Substitutions in a nanobody designed against a bacterial DUF4180 protein

The target was a bacterial DUF4180 domain-containing protein, with the sequence: MGINYNTENKKNFFFVKSHGKGDGLDEVSSYAREIAELCKKQGHCNRLIDETDRQYVMGEVLDLYKLANFFKTLDLSSFHIAIICPPKYIEHIRFLETTANNRGMNIKFFLESSSAEHWLL

The starting nanobody, numbered sequentially like the target, was: QVQLVESGGGLVQAGDSLRLSCAASGLTYDPFVMGWFRQAPGREREFVASIFTTTGTIYGTDSVKGRFAISRDNAKNTMYLQMNSLKPEDTAVYYCAARVLDSSGRVPLYWGQGTQVTVSS

This is the structural model for those sequences.
């Protein structure tokens, strides 16, 4: 149990492929912070995160709101974050995308990798 | 050959303090993050706290903020969790965990065997 992932430095972005089920908001937040730290350590700012093998633990709307507030603490305003999500979760995470963008963050969720890569241009 | 060994668990009364230790050995790469998780009977494992080894940045779940403090001794490859003002709800097996970034971009996650903390009322 838990979120596990591998990374790759691509020409134009830091790539992450993750899988597994998080144990709640605090683990998802830790995972996001870990990726941010690794991206900075590798010299990349923009990220493509493939989460198609993740099992999201979708809480109530309040939990998604707390997650968006957490993303603000990561100073993501200068970076583009593309996330490829499993199709069954896309409707649930639109709130998170909107809330983060309203806070000046550049986070967007996609169903397909080609759309995500194009957006990161 | 990588081993994380927790120690310092035990039976204590509500309001007491306890200090857990996690000793790491056999690591080819220094961890970029170390942390504590806990699992109470019949519940899913939950995140408690983490420390990023390069910046010293600390993250902790809301239920332990102000009561638990995570720290690390780089010279001894040892991480600590100081637990103050313990409550019966803190009763759990506590696991330490560490992530490294290897030369191939893999991010292996290592777990300890756990140490029991029991807080009686």
């Amino acid at each position: 149990m838990g979120i596990n992932y591998n990374t790759e430095n691509k020409k134009n972005f830091f790539f992450v492929k993750s899988h597994g089920k998080g144990d709640g908001l605090d683990e998802v937040s830790s995972y996001a912070r870990e990726i941010a730290e690794l991206c900075k350590k590798q010299g990349h700012c923009n990220r493509l995160i493939d989460e198609t093998d993740r099992q999201y633990v979708m809480g109530e709307v309040l939990d998604l709101y707390k997650l968006a507030n957490f993303f603000k603490t990561l100073d993501l305003s200068s970076f583009h974050i593309a996330i490829i999500c499993p199709p069954k979760y896309i409707e649930h995470i639109r709130f998170l995308e909107t809330t983060a963008n309203n806070r000046g963050m550049n986070i967007k969720f996609f169903l397909e990798s080609s759309s995500a890569e194009h957006w990161l241009l | 050959q990588v081993q994380l060994v927790e120690s310092g668990g035990g039976l204590v009364q509500a309001g007491d303090s306890l200090r857990l230790s996690c000793a790491a050995s056999g690591l080819t790469y220094d961890p970029f993050v170390m942390g504590w998780f806990r699992q109470a009977p019949g519940r899913e494992r939950e995140f408690v706290a983490s420390i990023f080894t390069t910046t010293g940045t600390i993250y902790g779940t809301d239920s332990v903020k102000g009561r638990f403090a995570i720290s690390r001794d780089n010279a001894k490859n040892t991480m600590y969790l100081q637990m103050n003002s313990l409550k019966p709800e803190d009763t759990a097996v506590y696991y330490c965990a560490a992530r490294v970034l290897d030369s191939s971009g893999r991010v292996p996650l290592y777990w300890g065997q756990g140490t029991q903390v029991t807080v009686s009322s």

All structures and changes in binding came from prediction, not from experiment.

The first mutant changed the binder's arginine 99 to glutamine, in CDR3, and was predicted to bind far more loosely than the starting design. Arg99 had formed a salt bridge with target Glu34, lain against Tyr5 and hydrogen-bonded to the backbone of Ile3. Glutamine is shorter and uncharged, so it probably could not span these sites. The mutant could not be placed reliably on the target and was dropped.

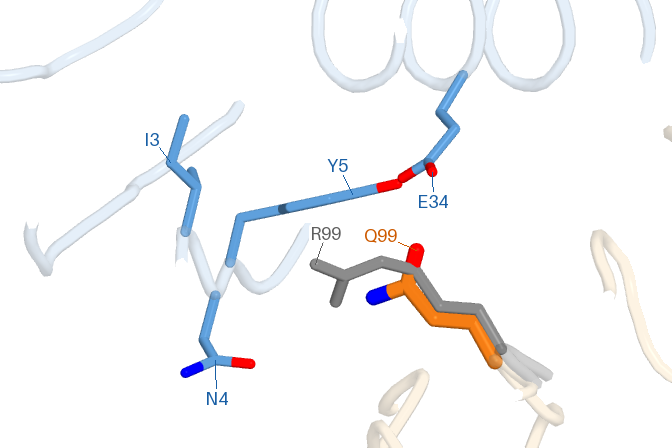
Arginine 99 to glutamine, overlaid on the earlier pose near Ile3, Asn4, Tyr5 and Glu34, with the old side chain gray, the new one orange and target residues blue. Here and below, any dashes link polar atoms that lie close in one sampled model; only those that persist from model to model count as bonds in the text.

When threonine 57 was changed to tyrosine, in CDR2, predicted affinity rose. Thr57 had only grazed target Arg33, whereas Tyr57 rested against it, and binder Phe47 gained a backbone hydrogen bond to target Asp23. An aromatic ring offers a broad surface to arginine's long chain and flat charged end, which may explain the gain. This mutant became the running best.

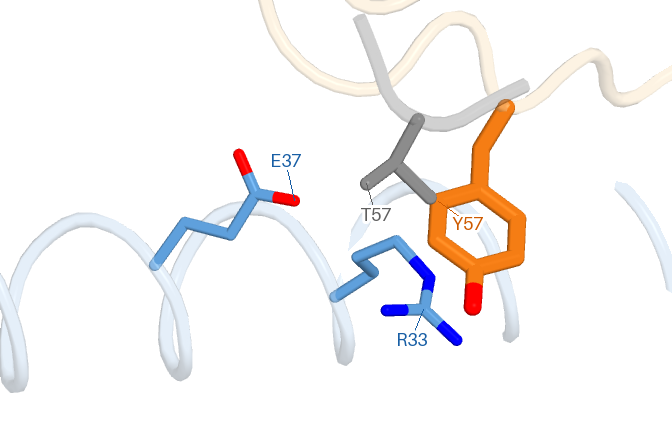
Threonine 57 to tyrosine, with target Arg33 and Glu37.

Carrying threonine 54 to aspartate and threonine 55 to lysine, both in CDR2, the binder was expected to attach more firmly. Position 54 had no stable contact before or after. Thr55 had brushed target Glu37, while Lys55 lay near the similarly charged Lys40, hardly an obvious advantage. Binder Arg99 traded its hydrogen bond to Ile3 for bonds to Tyr5 and its backbone. The local contacts did not explain the gain, and neither substitution could be credited alone. Both were kept in the new running best.

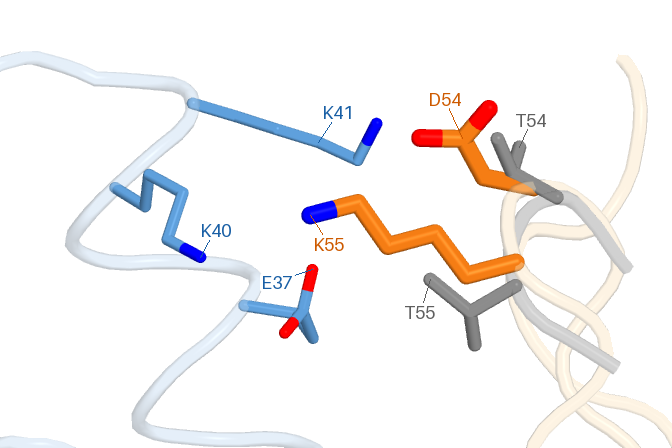
Threonine 54 to aspartate and threonine 55 to lysine, with target Glu37, Lys40 and Lys41.

A mutant reverting lysine 55 to threonine and tyrosine 57 to threonine was predicted to be much looser than the running best. Thr55 made no lasting contact, Thr57 still touched target Arg33, and binder Val107 lost its contact with target Tyr5. Removing the positive charge beside Lys40 was evidently not enough to offset whatever was lost, and the pair was discarded.

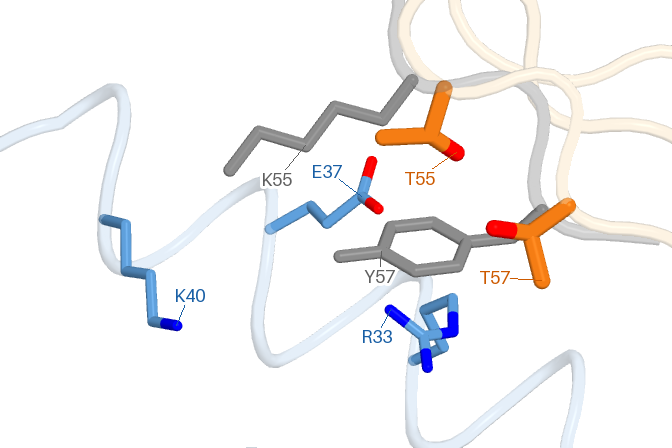
Lysine 55 to threonine and tyrosine 57 to threonine, with target Arg33, Glu37 and Lys40.

With arginine 106 changed to asparagine, in CDR3, computed affinity held about steady. Neither side chain engaged the target consistently, which probably explains the tolerance, although binder Phe47 picked up a contact with target Ser30. The running best retained Arg106.

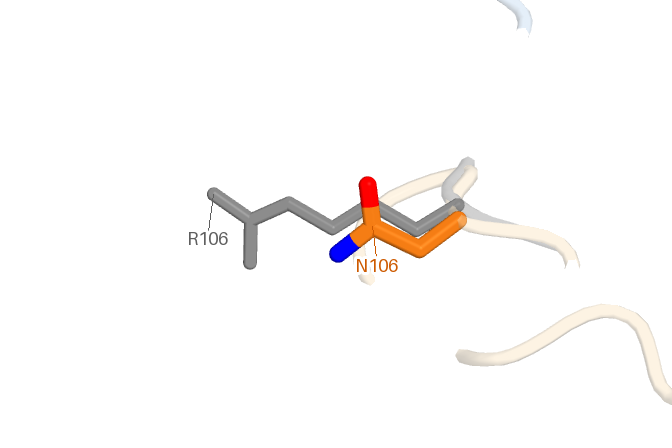
Arginine 106 to asparagine, with no target residue near enough to be drawn.

Bearing arginine 99 to tyrosine, the binder was expected to attach far less firmly. In the running best, Arg99 hydrogen-bonded to target Asn4 and Tyr5 while pairing with Glu34, linking a strand of the target to a helix. Tyrosine offers bulk and a hydroxyl but no positive charge, and no dependable complex emerged. Size alone apparently could not replace arginine, which stayed.

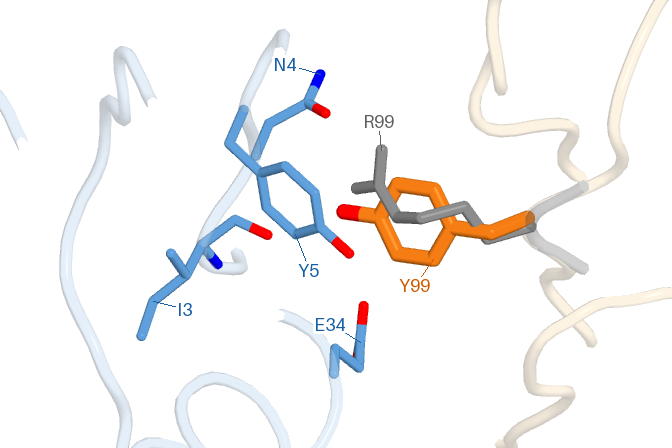
Arginine 99 to tyrosine, overlaid on the earlier pose with target Ile3, Asn4, Tyr5 and Glu34.

The single reversion of tyrosine 57 to threonine gave a mutant predicted to be much looser than the running best. Thr57 still met target Arg33, but binder Arg99 lost a hydrogen bond to target Tyr5, and Lys55 moved away from Lys40. Merely touching Arg33 therefore seemed insufficient, and the ring was retained. This substitution alone could account for the loss in the earlier double reversion.

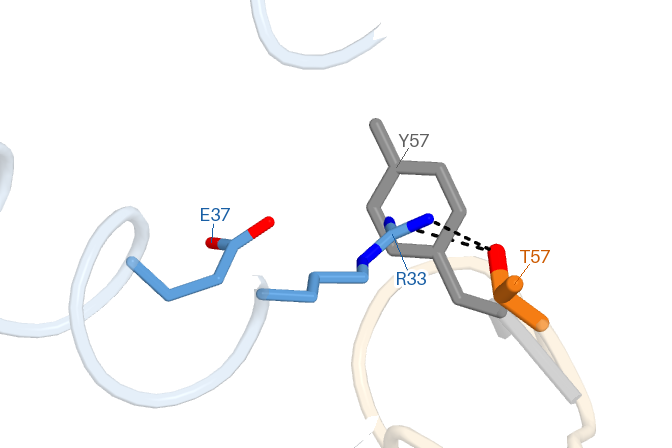
Tyrosine 57 to threonine, with target Arg33 and Glu37.

When tyrosine 57 to glutamine was combined with valine 107 to phenylalanine, in CDR3, predicted affinity fell sharply. Gln57 stayed against target Arg33. Val107 had sat against target Tyr5 and Leu38, whereas Phe107 met Leu38 and Lys41. Binder Leu101 lost Leu38, and Asp54 came near the negatively charged target Glu37. The larger residue at 107 may have crowded its neighbors, but the ring at 57 had also gone, so the cause was ambiguous. Neither was kept.

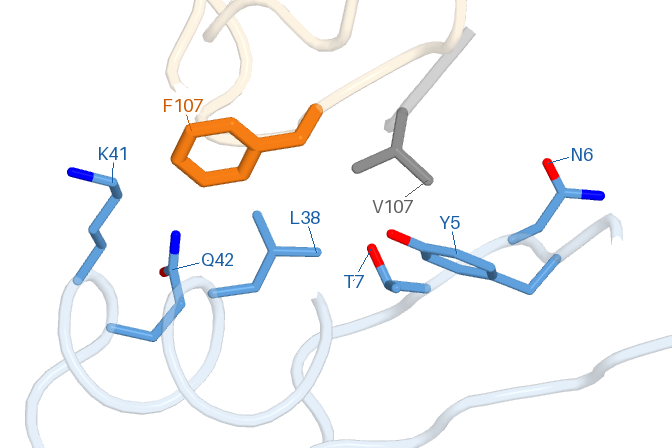
Valine 107 to phenylalanine, with target Tyr5, Asn6, Thr7, Leu38, Lys41 and Gln42.

Carrying tyrosine 57 to isoleucine, the binder was expected to attach less firmly. Ile57 made no stable contact, and binder Asp54 formed a salt bridge with target Arg33. Binder Ile58 took over the contacts of Tyr59 with target Ser29 and Ser30. These rearrangements may have softened the loss relative to threonine, but a branched hydrophobic chain did not match the ring and was rejected.

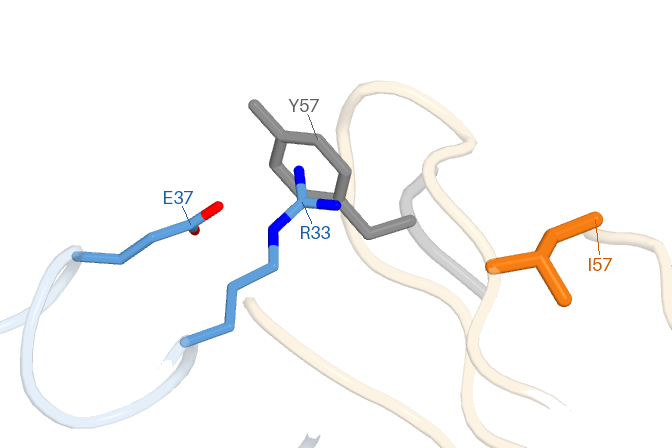
Tyrosine 57 to isoleucine, with target Arg33 and Glu37.

The mutant with tyrosine 59 changed to aspartate, in CDR2, was predicted to be looser than the running best. Tyr59 had covered target Ser29, Ser30, Arg33 and Phe70 and hydrogen-bonded to Arg33. Asp59 made a salt bridge with Arg33 and kept Ser30 but gave up Ser29 and Phe70, while binder Arg99 lost its hydrogen bonds to Tyr5. A complementary charge apparently did not repay the lost surface, so Tyr59 remained.

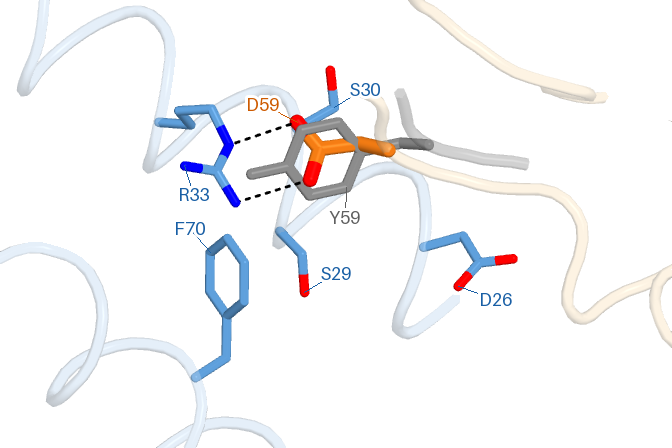
Tyrosine 59 to aspartate, with target Asp26, Ser29, Ser30, Arg33 and Phe70.

With tyrosine 59 changed to arginine and leucine 109 to tyrosine, in CDR3, computed affinity dropped steeply. Arg59 paired with target Asp26, hydrogen-bonded to Ser29 and touched Phe70, but abandoned Ser30 and Arg33. Position 109 made only glancing contacts with either side chain. Binder Arg99 shifted its hydrogen bonding from Tyr5 back to Ile3. Again a new salt bridge brought no net benefit, though the two substitutions could not be separated. Both were dropped.

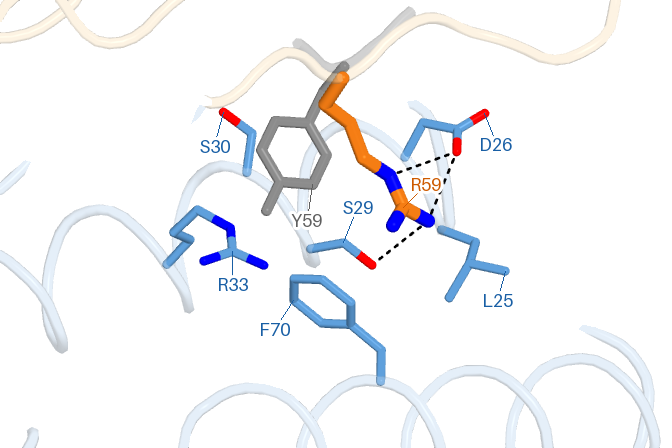
Tyrosine 59 to arginine, with target Leu25, Asp26, Ser29, Ser30, Arg33 and Phe70.

Bearing phenylalanine 52 to glutamine, in CDR2, and arginine 99 to serine, the binder was expected to attach much less firmly. Phe52 had lain along target Arg33, Glu34 and Glu37, whose side chains offer nonpolar stems to a ring. The mutant removed both this ring and the salt bridge from Arg99 to Glu34, and its position on the target was uncertain. It was set aside without revealing how much Phe52 mattered.

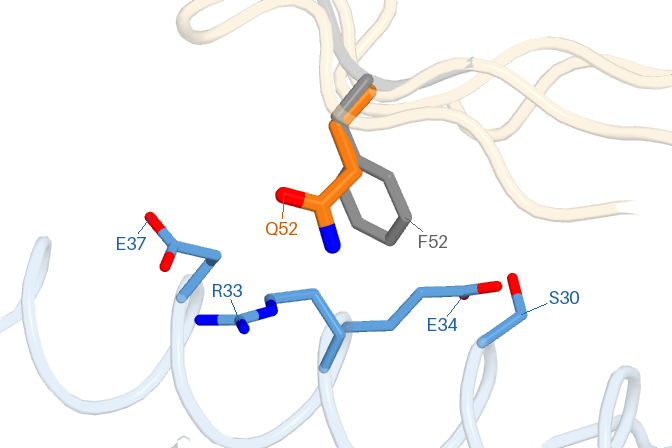
Phenylalanine 52 to glutamine, overlaid on the earlier pose with target Ser30, Arg33, Glu34 and Glu37.

Changing tyrosine 57 to arginine produced a mutant predicted to be far looser than the running best. Arg57 left target Arg33 for a salt bridge with Glu37, which also placed it near Lys40. The whole binder shifted, and its Phe47 and Ser50 lost their contacts with target Glu27 and Ser30. A positive charge probably fitted poorly so close to Arg33 and Lys40, and it was not adopted.

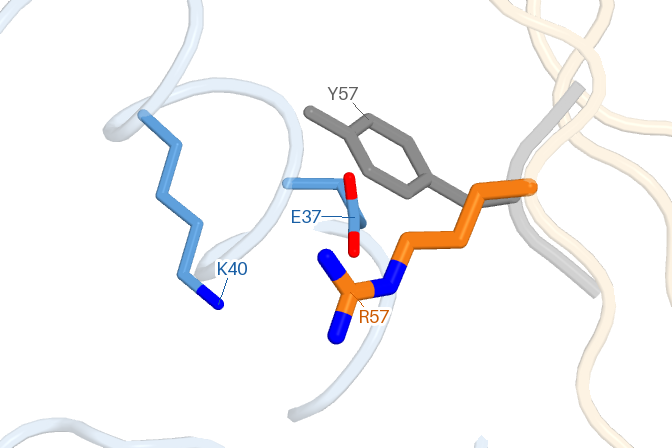
Tyrosine 57 to arginine, with the old binder overlaid on the new pose beside target Glu37 and Lys40.

When phenylalanine 32 was changed to asparagine, in CDR1, predicted affinity fell sharply. Phe32 had rested on target Glu34 and Leu38, whereas Asn32 hydrogen-bonded to Lys41. An exposed hydrogen bond competes with water and was probably a poor exchange for covering a leucine. Phe32 was kept.

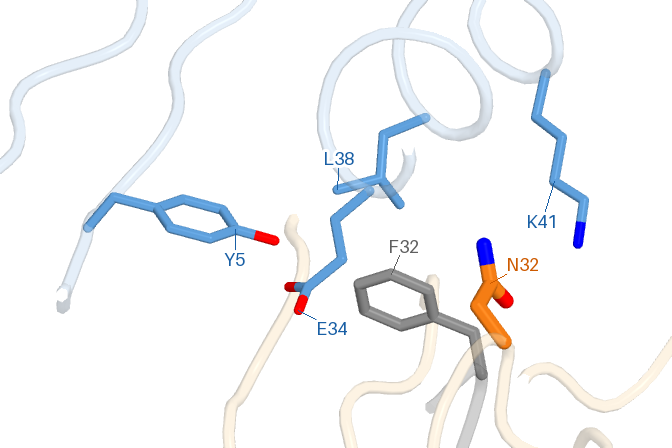
Phenylalanine 32 to asparagine, with target Tyr5, Glu34, Leu38 and Lys41.

Carrying tyrosine 57 to aspartate and arginine 99 to asparagine, the binder was expected to attach far less firmly. Aspartate might in principle pair with target Arg33, but it replaced the ring, and asparagine lacked the length and charge that had served Tyr5 and Glu34. No trustworthy binding arrangement was found. Either substitution could have been responsible, and neither was retained.

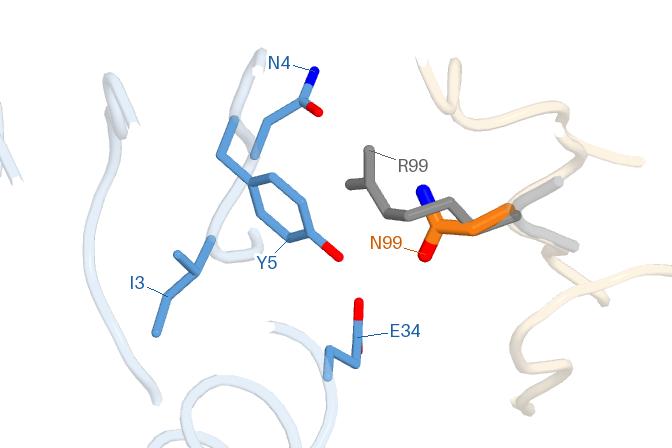
Arginine 99 to asparagine, overlaid on the earlier pose with target Ile3, Asn4, Tyr5 and Glu34.

The mutant combining tyrosine 57 to asparagine with tyrosine 59 to phenylalanine was predicted to be much looser than the running best. Asn57 left target Arg33 and only skimmed Glu37. Phe59 preserved contact with Ser29, Ser30 and Phe70 but, lacking the hydroxyl, no longer engaged Arg33. Binder Arg99 also lost its hydrogen bonds to Tyr5. Releasing Arg33 at both positions was a plausible cause, although the hydroxyl's own share remained unknown. Both tyrosines stayed.

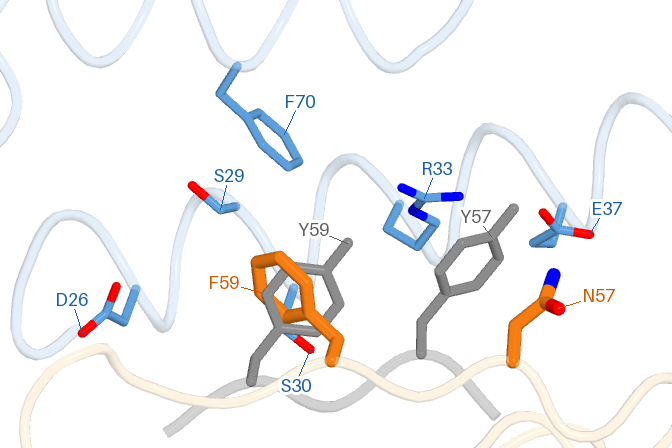
Tyrosine 57 to asparagine and tyrosine 59 to phenylalanine, with target Asp26, Ser29, Ser30, Arg33, Glu37 and Phe70.

With valine 33 changed to tyrosine, in CDR1, and serine 50 to lysine, in CDR2, computed affinity dropped steeply. Val33 had touched target Glu34, and Ser50 had hydrogen-bonded to Ser30. Both replacements were much larger and may not have fitted against the helix, but the complex was too uncertain to confirm this or to single out either one. The pair was rejected.

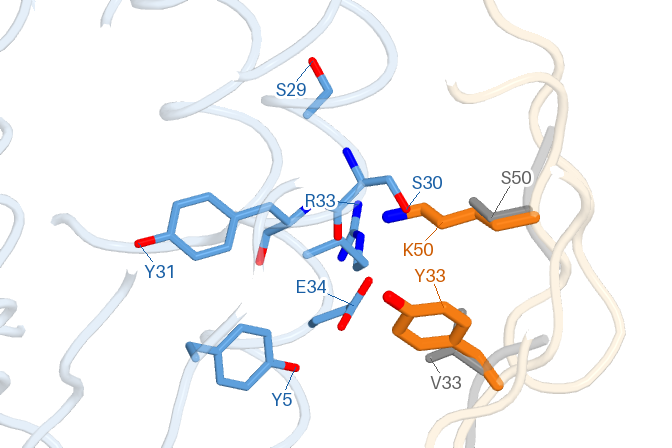
Valine 33 to tyrosine and serine 50 to lysine, overlaid on the earlier pose with target Tyr5, Ser29, Ser30, Tyr31, Arg33 and Glu34.

Bearing arginine 99 to serine alone, the binder was expected to attach far less firmly. Serine was presumably too short to reach target Asn4, Tyr5 and Glu34 as arginine had, and again no reliable placement emerged, so Arg99 stayed. This substitution was thus sufficient to explain the earlier loss when it accompanied glutamine at 52.

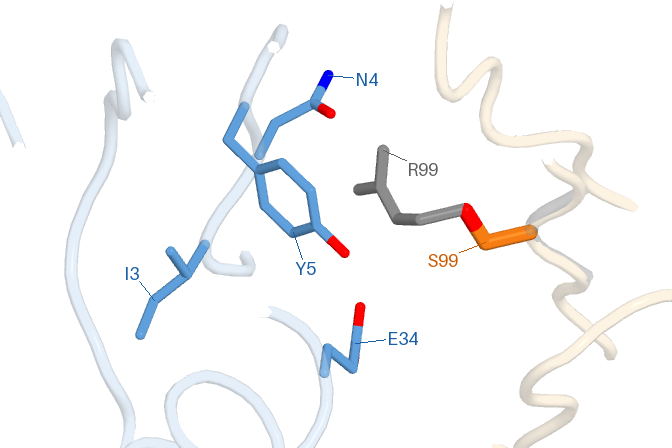
Arginine 99 to serine, overlaid on the earlier pose with target Ile3, Asn4, Tyr5 and Glu34.

The best design overall carried threonine 54 to aspartate, threonine 55 to lysine and threonine 57 to tyrosine. It was predicted to bind far better than the starting design, with moderate confidence in the modelled interface.

Its sequence was: QVQLVESGGGLVQAGDSLRLSCAASGLTYDPFVMGWFRQAPGREREFVASIFTDKGYIYGTDSVKGRFAISRDNAKNTMYLQMNSLKPEDTAVYYCAARVLDSSGRVPLYWGQGTQVTVSS

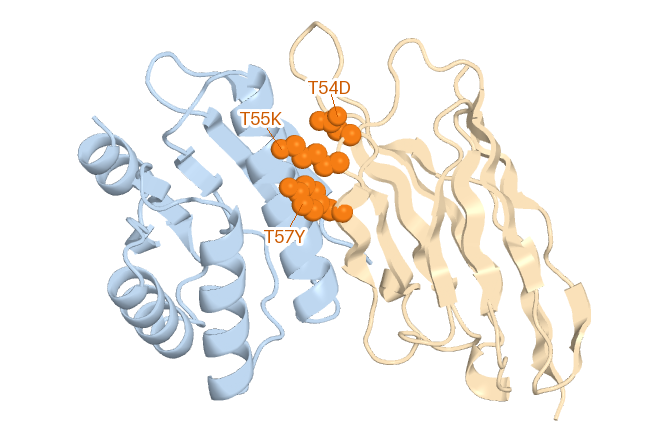
The final complex, with the target pale blue, the binder pale orange and the side chains that differ from the start as orange spheres.

The predictions favored a binder that joined the target's strand at Asn4 and Tyr5 to the helix bearing Ser30, Arg33, Glu34 and Leu38. Position 99 called for the long, positive, hydrogen-bonding arginine, with every replacement tried erasing a reliable predicted complex. Along the helix, aromatic side chains were preferred: Tyr57 against Arg33, Tyr59 across Ser29, Ser30, Arg33 and Phe70, and Phe32 over Glu34 and Leu38. Asp54 and Lys55 were favored as a pair for unclear reasons, while position 106 tolerated asparagine. The case for keeping Phe52 and the compact Val33, Ser50 and Val107 was weaker, because none was changed alone. Above all, the predictions argued against removing Arg99 or trading the rings at 32, 57 and 59 for nonaromatic side chains, even when the trade offered a new salt bridge or hydrogen bond.